# Designing a minibinder against an IS30 family transposase

The target is an IS30 family transposase from Bacillota, possibly a single domain of it: MIERLREEFGHWEFDLVIGSKTKDDNVLLTMLERKTREFLMIPVANKEASTISNALMSLRNRYIEHFDEVFKTITTDNGSGFADLSQIESVAKTLVYYAYLYTSCEKGSVERHNGLIRRFIPKGKRIDQFSIQAIADVETWCNSFPQKISDYRTPDELFEEELDKIYQLDVA

The starting design is a minibinder of 79 residues: SLKKKIFELILKAIEGDKEAKKKLREIVKEKGLEYVFAVFIKEVRKKLEDIEDPKVRKAIENNLKSKAKVALFEVPANQ

In silico complex, binder last:
């Protein structure tokens, strides 16, 4: 198996998690950073391309001038919900890749994490039945697991170290 | 200091204080949401230093981390 970009920070896999498959349900935008395995979940109103693109623009505002350092690349599948995602390239240095040219192993990490959250957000249940707090609790839970491959450090610990470098924050 | 102000404002915002949320919007506009969140977590860790059991420290930290995410996501940001 080809060594991934897990040794360099800033390479993300994006996916969508569907609840009840009805048009009026929320959808979860899930994002996995390959080096730290930091996992983000954002509930969005639907899977329309403009909705997903707007969510990415809102995410960009979390990082402001550091967005390009945190999100160097984004890899997604060819789903219609990601059709407008490359518009970020017009306002940022971030590059978007569509996975039709890549093997399934490039998507394996986000697929594994999406499977983990099903313990709390069962398949077939509506996403809009879960409060914003419940979704944030699941996200925090995913990022608090010690990982064998990182000498039992957690995704949050690794991600926070990378952000500390980028933001040049003192550790008190 | 700004770091201690951020800590107090986020705790108040977690409790639903609308004036704290308003003040946080101005700081988030200037510093960015991820900076504000990172400062909060570092201040939380300082406050928890006197708790001997590391499992208890992590449980409290994770609870506050999760609640801060919700409080900060309610701060409007224009696109």
């Amino acid at each position: 198996m080809i060594e991934r970009l897990r040794e360099e920070f800033g390479h993300w896999e994006f996916d969508l998690v569907i609840g009840s498959k009805t048009k009026d349900d929320n959808v979860l935008l899930t994002m996995l950073e390959r080096k730290t395995r930091e996992f983000l979940m954002i509930p969005v109103a639907n899977k329309e391309a403009s909705t997903i693109s707007n969510a990415l623009m809102s995410l960009r505002n979390r990082y402001i001038e550091h967005f390009d350092e945190v999100f160097k690349t984004i890899t997604t599948d060819n789903g219609s919900g990601f059709a407008d995602l490359s518009q970020i390239e017009s306002v940022a240095k971030t590059l978007v890749y569509y996975a039709y040219l890549y093997t399934s192993c490039e998507k394996g990490s986000v697929e594994r994490h999406n499977g983990l959250i099903r313990r709390f957000i069962p398949k077939g249940k509506r996403i809009d039945q879960f409060s914003i707090q419940a979704i944030a609790d699941v996200e925090t839970w995913c990022n608090s697991f010690p990982q064998k491959i990182s000498d039992y450090r957690t995704p949050d610990e690794l991600f926070e170290e990378e952000l500390d470098k980028i933001y040049q924050l003192d550790v008190a | 200091s700004l770091k201690k102000k951020i800590f107090e404002l986020i705790l108040k915002a977690i409790e639903g204080d609308k004036e704290a949320k308003k003040k946080l919007r101005e700081i988030v506009k200037e510093k960015g949401l991820e900076y504000v969140f990172a400062v909060f977590i570092k201040e939380v860790r300082k406050k928890l230093e006197d708790i001997e059991d590391p499992k208890v420290r992590k449980a409290i930290e994770n609870n506050l981390k999760s609640k801060a995410k919700v409080a900060l996501f309610e701060v409007p940001a224009n696109q």

The site is mostly helical. It includes the target's R62 and Y63, a stretch from I132 to S144, and the acidic residues D156, E160 and D164, followed by Y167 and the loop residue L169. The binder faces it with helices 3 and 4. All structures and outcomes described here are computed, and none has been measured in an experiment. Each mutant is made from the best design so far and compared with it.

## The binder's C-terminal end

What does Q79L do at the tip of the binder? Predicted binding is essentially unchanged. Q79 sits in the terminal loop and has no lasting contact with the target, and leucine in its place only brushes the target's P43. A hydrophobic side chain generally pays off when it is buried, and this one probably stays too exposed. The substitution is not kept.

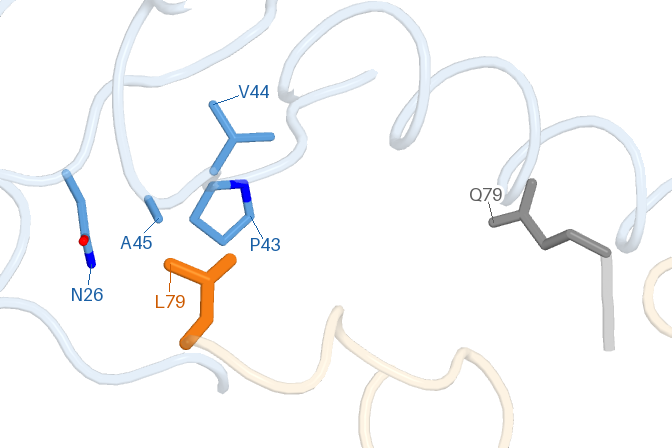
Q79L near the target's N26, P43, V44 and A45, with the old binder laid onto the new pose; in the close-ups the old side chain is gray, the new one orange and the target's residues blue. In every panel, a dashed line is a polar contact in that particular model; a bond that most other predictions lack is treated as absent in the text.

What if Q79G removes that side chain altogether? Again, predicted affinity stays about the same. Glycine, like glutamine, makes no stable contact with the target. With a polar side chain, a hydrophobic one and none at all faring alike, position 79 seems to lie outside the working interface. Q79 stays.

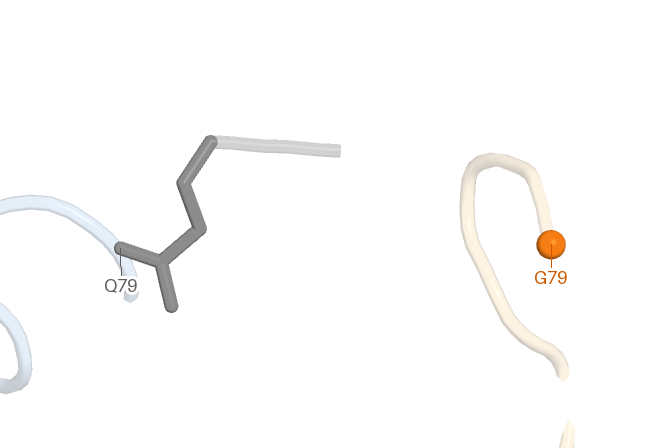
Q79G, with the old binder laid onto the new pose and no target residue close enough to be drawn.

How does A77Y, near the end of helix 4, affect the complex? It is predicted to bind about as well as the starting design. A77 has no persistent contact with the target, and the much larger tyrosine only grazes the target's N61. The ring apparently finds little surface to lie against, and the substitution is set aside.

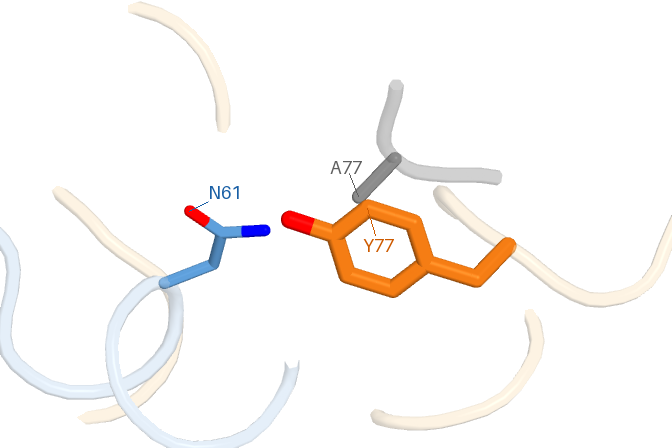
A77Y beside the target's N61, with the old binder laid onto the new pose.

## Helix 4 and the target's polar surface

What happens with K67H? The substitution is predicted to destabilize the complex. K67 makes only glancing contact with the target's Q133, yet with histidine there the binder can no longer be placed on the target with confidence. So faint a contact does not explain the result. Lysine's charge or its greater liking for a helix may matter, and K67 is retained.

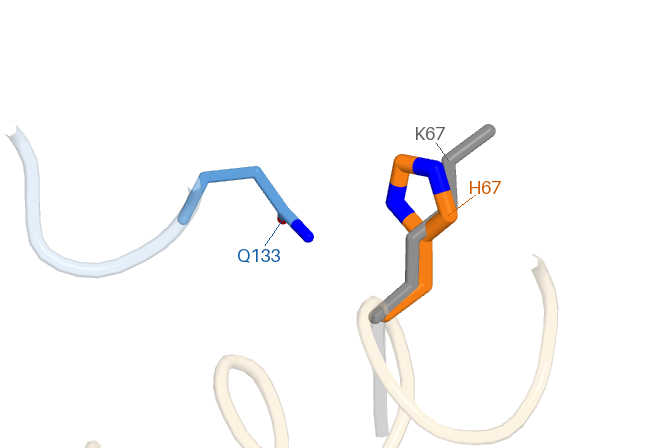
K67H and the target's Q133.

How does K69R, an exchange of one basic residue for another, fare? Predicted binding is about the same. The binder's K69 forms a salt bridge with the target's E139 and a hydrogen bond to T140. Arginine makes neither and instead lies close to the target's R62, a like charge.

Other contacts shift too. The binder's E34 gains a salt bridge with R62, while its A38 and V39 come to rest against the target's Y167 and L169, respectively. The binder's Y35 loses contact with L169, and its S66 loses a hydrogen bond to the backbone of the target's D137. These gains and losses may roughly cancel. Lysine stays.

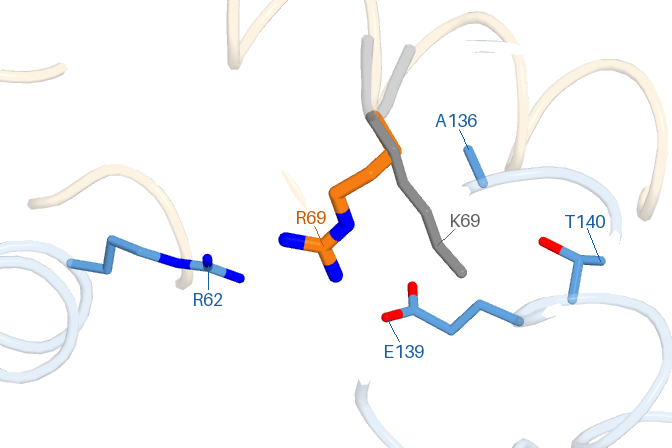
K69R with the target's R62, A136, E139 and T140.

## Helix 3 beside Y167 and L169

What does Y35F change by removing a hydroxyl group? Predicted affinity hardly moves. The binder's Y35 lies against the target's Y167 and L169, and phenylalanine does the same. This suggests that the ring supplies the contact with this hydrophobic patch and the hydroxyl adds little. The starting design remains the best design so far.

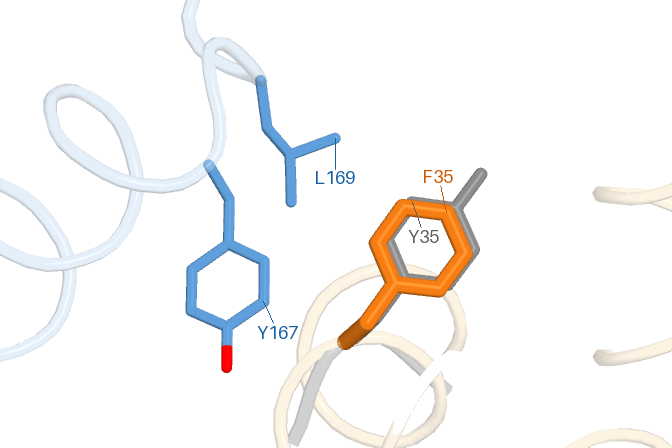
Y35F with the target's Y167 and L169.

## Helix 4 from S144 to E139

What comes of K58F in helix 4? It is predicted to stabilize the complex. The binder's K58 makes only marginal contact with the target's E157, whereas phenylalanine settles against S144 and T154. Both are small polar residues, but their carbon atoms offer a surface that a flat ring can cover. Firm packing there is probably worth more than a flexible charge at the fringe of the site. K58F is carried forward in the new best design so far.

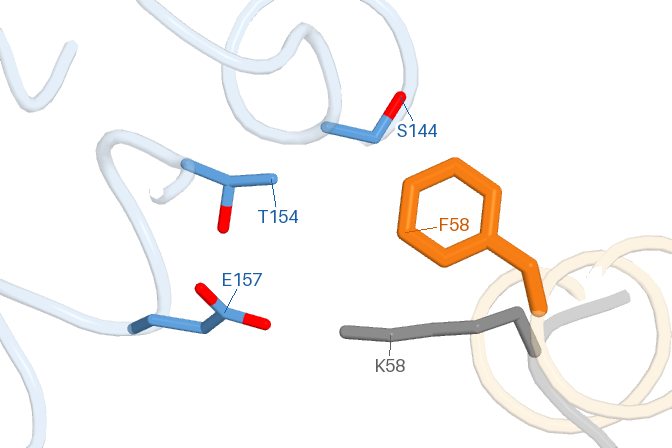
K58F with the target's S144, T154 and E157.

What about F58L, a different hydrophobic residue at the same position? This mutant is predicted to bind worse. Where phenylalanine rests on the target's S144 and T154, leucine scarcely reaches S144 and loses T154. Hydrophobicity alone therefore seems insufficient, and the reach and broad face of the ring are the likely advantage over both leucine and lysine. F58 stays.

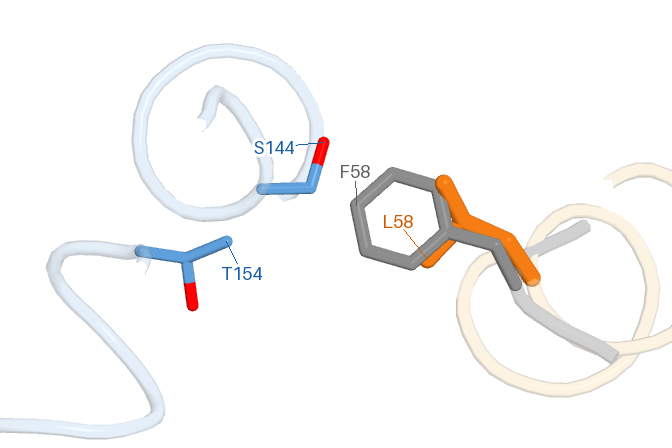
F58L with the target's S144 and T154.

What is the effect of K65H? Predicted affinity is far lower. The binder's K65 lies against the target's T140 and forms salt bridges with D156 and E160, while the histidine mutant has no reliably predicted binding position. Histidine is shorter than lysine and mostly uncharged at neutral pH, so it is probably a poor partner for these carboxylates. The substitution is discarded.

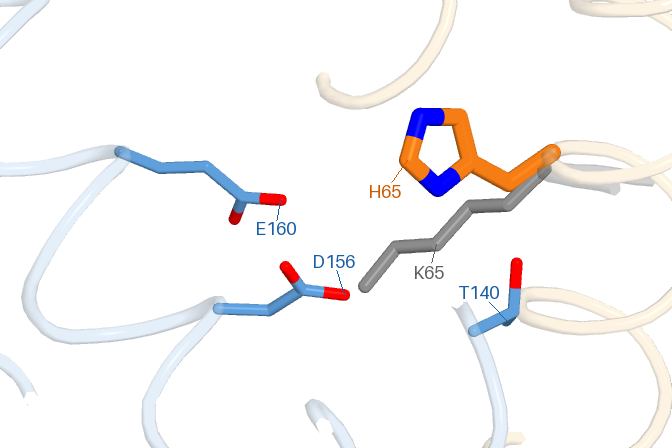
K65H with the target's T140, D156 and E160, the mutant laid onto the earlier design's pose.

What follows when K69A trims another lysine to a methyl group? Predicted binding is greatly reduced. Alanine can form neither lysine's salt bridge with the target's E139 nor its hydrogen bond to T140, and the placement of the whole binder becomes uncertain.

The earlier arginine mutant also gave up those contacts, with no clear cost, so their loss may not be the whole explanation. What lysine and arginine share is a long, positively charged side chain, which may be what this position needs on a largely acidic surface. K69 is retained.

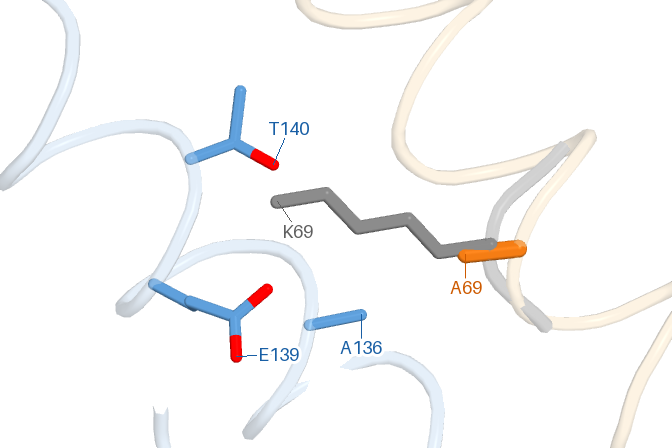
K69A with the target's A136, E139 and T140, the mutant laid onto the earlier design's pose.

## Around the target's R62 and L169

What does P76E do toward the end of helix 4? The mutant is predicted to bind far better. The binder's P76 has no consistent contact with the target, but glutamate lies along the target's R62 and forms a salt bridge with it. Helix 3 also gains packing, with A38 on the target's Y167, V39 on L169 and K42 on D164, although the binder's K65 stops packing against T140.

Pairing with the arginine is a plausible source of the gain. Replacing proline, which lacks a backbone NH for helical hydrogen bonding, may also steady helix 4, and this mutant cannot separate the effects. The best design so far now carries K58F+P76E.

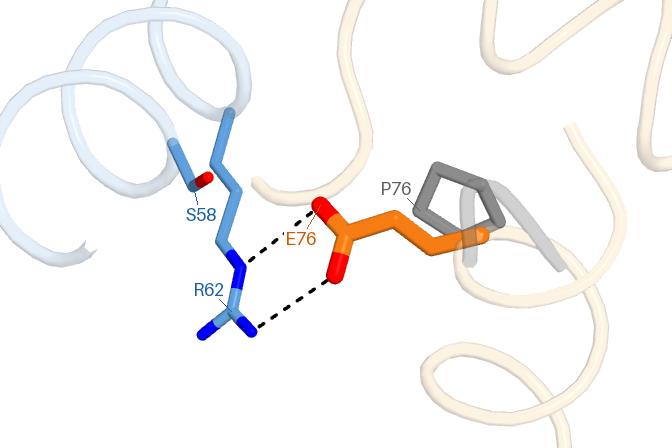
P76E with the target's S58 and R62.

How does the complex respond to V39A in helix 3? Predicted affinity is lower. The binder's V39 sits against the target's L169, which the smaller alanine hardly reaches, and the neighboring A38 loses its contact with Y167. The binder's K3 gains a hydrogen bond to the backbone of L169 and its K42 a salt bridge with the target's D170, but these apparently do not compensate. Valine's branched side chain seems to provide useful hydrophobic contact, and it stays.

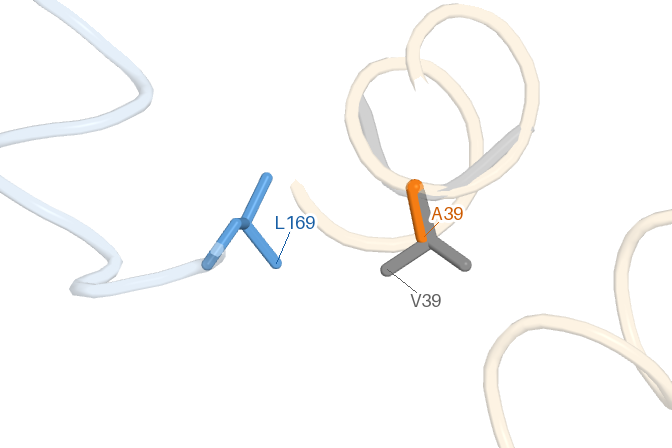
V39A and the target's L169.

What happens when E34A shortens another side chain in helix 3? Predicted binding is improved. The binder's E34 makes a backbone-to-backbone hydrogen bond with the target's R62 and rests against R62 and Y63. Alanine keeps the hydrogen bond and the Y63 contact but no longer packs against R62. Elsewhere, the binder's A38 loses contact with the target's Y167, and its F73 with R62.

These losses do not account for the improvement. Alanine may help by favoring the helix, or by removing a charge that has no salt bridge in this design, where E76 already pairs with R62. The best design so far becomes E34A+K58F+P76E.

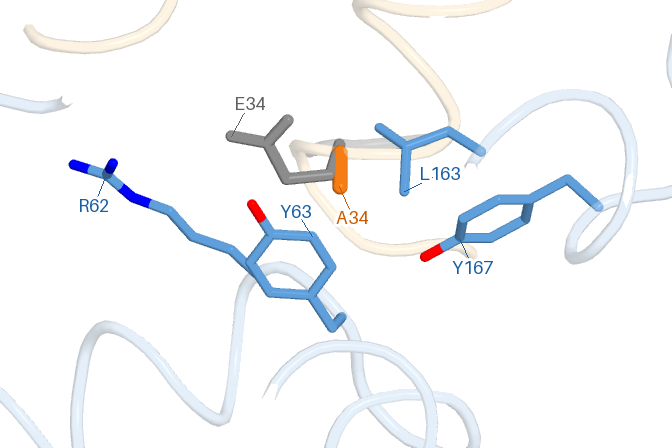
E34A with the target's R62, Y63, L163 and Y167.

What about L33A, one position earlier? Predicted binding is practically unchanged. The binder's L33 both packs against the target's R62 and shares a backbone hydrogen bond with it. Alanine keeps only the hydrogen bond, while the binder's A34 picks up contact with the target's Y167. The leucine side chain thus appears dispensable, perhaps because the main chain does the work or because the new contact offsets the loss. L33 stays.

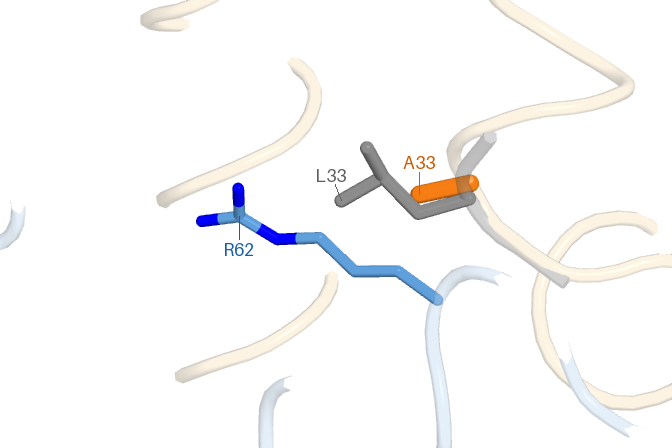
L33A and the target's R62.

## Helix 1 at the edge of the site

What does the charge reversal K3E bring? The mutant is predicted to bind about equally well. The binder's K3 only skims the target's L169, and glutamate has no regular contact with the target. Charge seems to count for little this far out, and the substitution is not adopted.

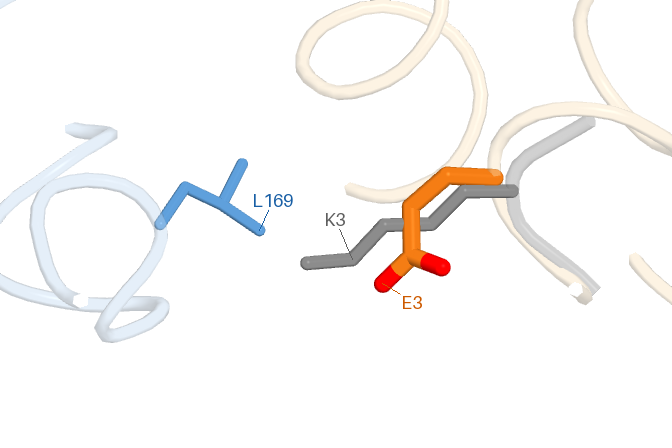
K3E and the target's L169.

And what of K3V, with a hydrophobic side chain there? Predicted affinity is again about level. Valine gives up lysine's faint contact with the target's L169 and makes no lasting one of its own. The binder's Y35 regains packing against L169, while its S66 stops packing against the target's D137, with no evident net effect. K3 stays.

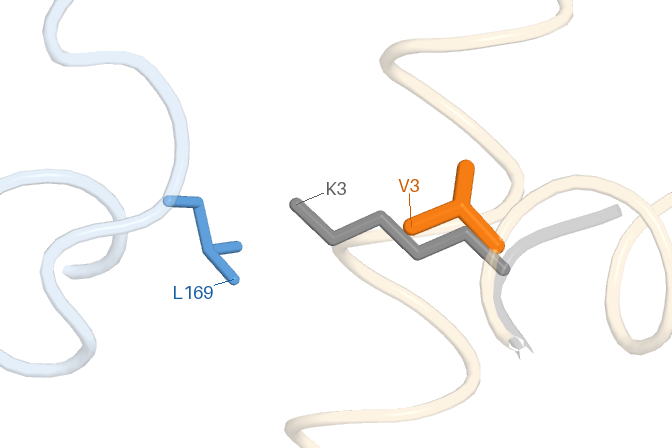
K3V and the target's L169.

## What this target wants from a binder

The best design overall carries E34A+K58F+P76E. Its interface is modelled with confidence, and it is predicted to bind far better than the starting design.

Its sequence is: SLKKKIFELILKAIEGDKEAKKKLREIVKEKGLAYVFAVFIKEVRKKLEDIEDPKVRFAIENNLKSKAKVALFEVEANQ

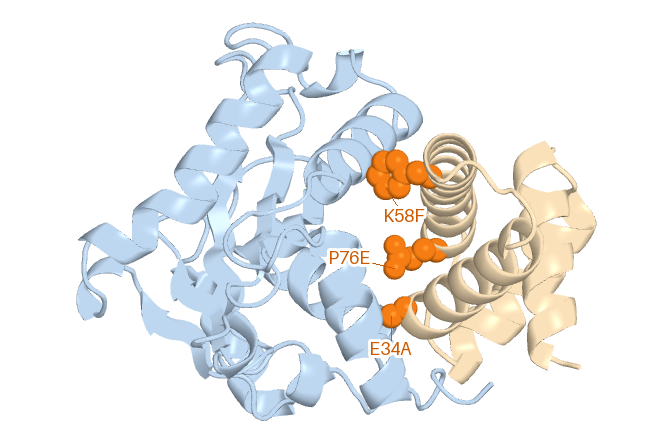
The whole final complex, with the target in pale blue, the binder in pale orange and the side chains that differ from the start as orange spheres.

On helix 4 of the binder, the predictions favor lysine at 65, facing the target's D156 and E160, and a long basic side chain at 69, where lysine meets E139 and T140. They also favor an aromatic ring at 58 against the target's S144, and glutamate at 76 to pair with R62.

On helix 3, they favor valine over alanine at 39, against the target's L169, and alanine over glutamate at 34, beside Y63. Either tyrosine or phenylalanine serves at 35, next to Y167. The binder's backbone at 33 and 34 hydrogen-bonds to R62 with each side chain tried.

Other contacts appear in the final model but are untested by substitution. The binder's K42 and R45 pair with the target's D164 and E160, respectively. Its N62 rests on T140, its S66 hydrogen-bonds to Q133 and D137, and its V70 and F73 cover I132. Its E61 lies near the like-charged E160, at an unknown cost.

The predictions argue most strongly against histidine at binder position 65 and alanine at 69, and also against histidine at 67, leucine at 58 and alanine at 39. The substitutions tried at 3, 77 and 79, where side chains hardly reach the target, leave predicted binding about where it was.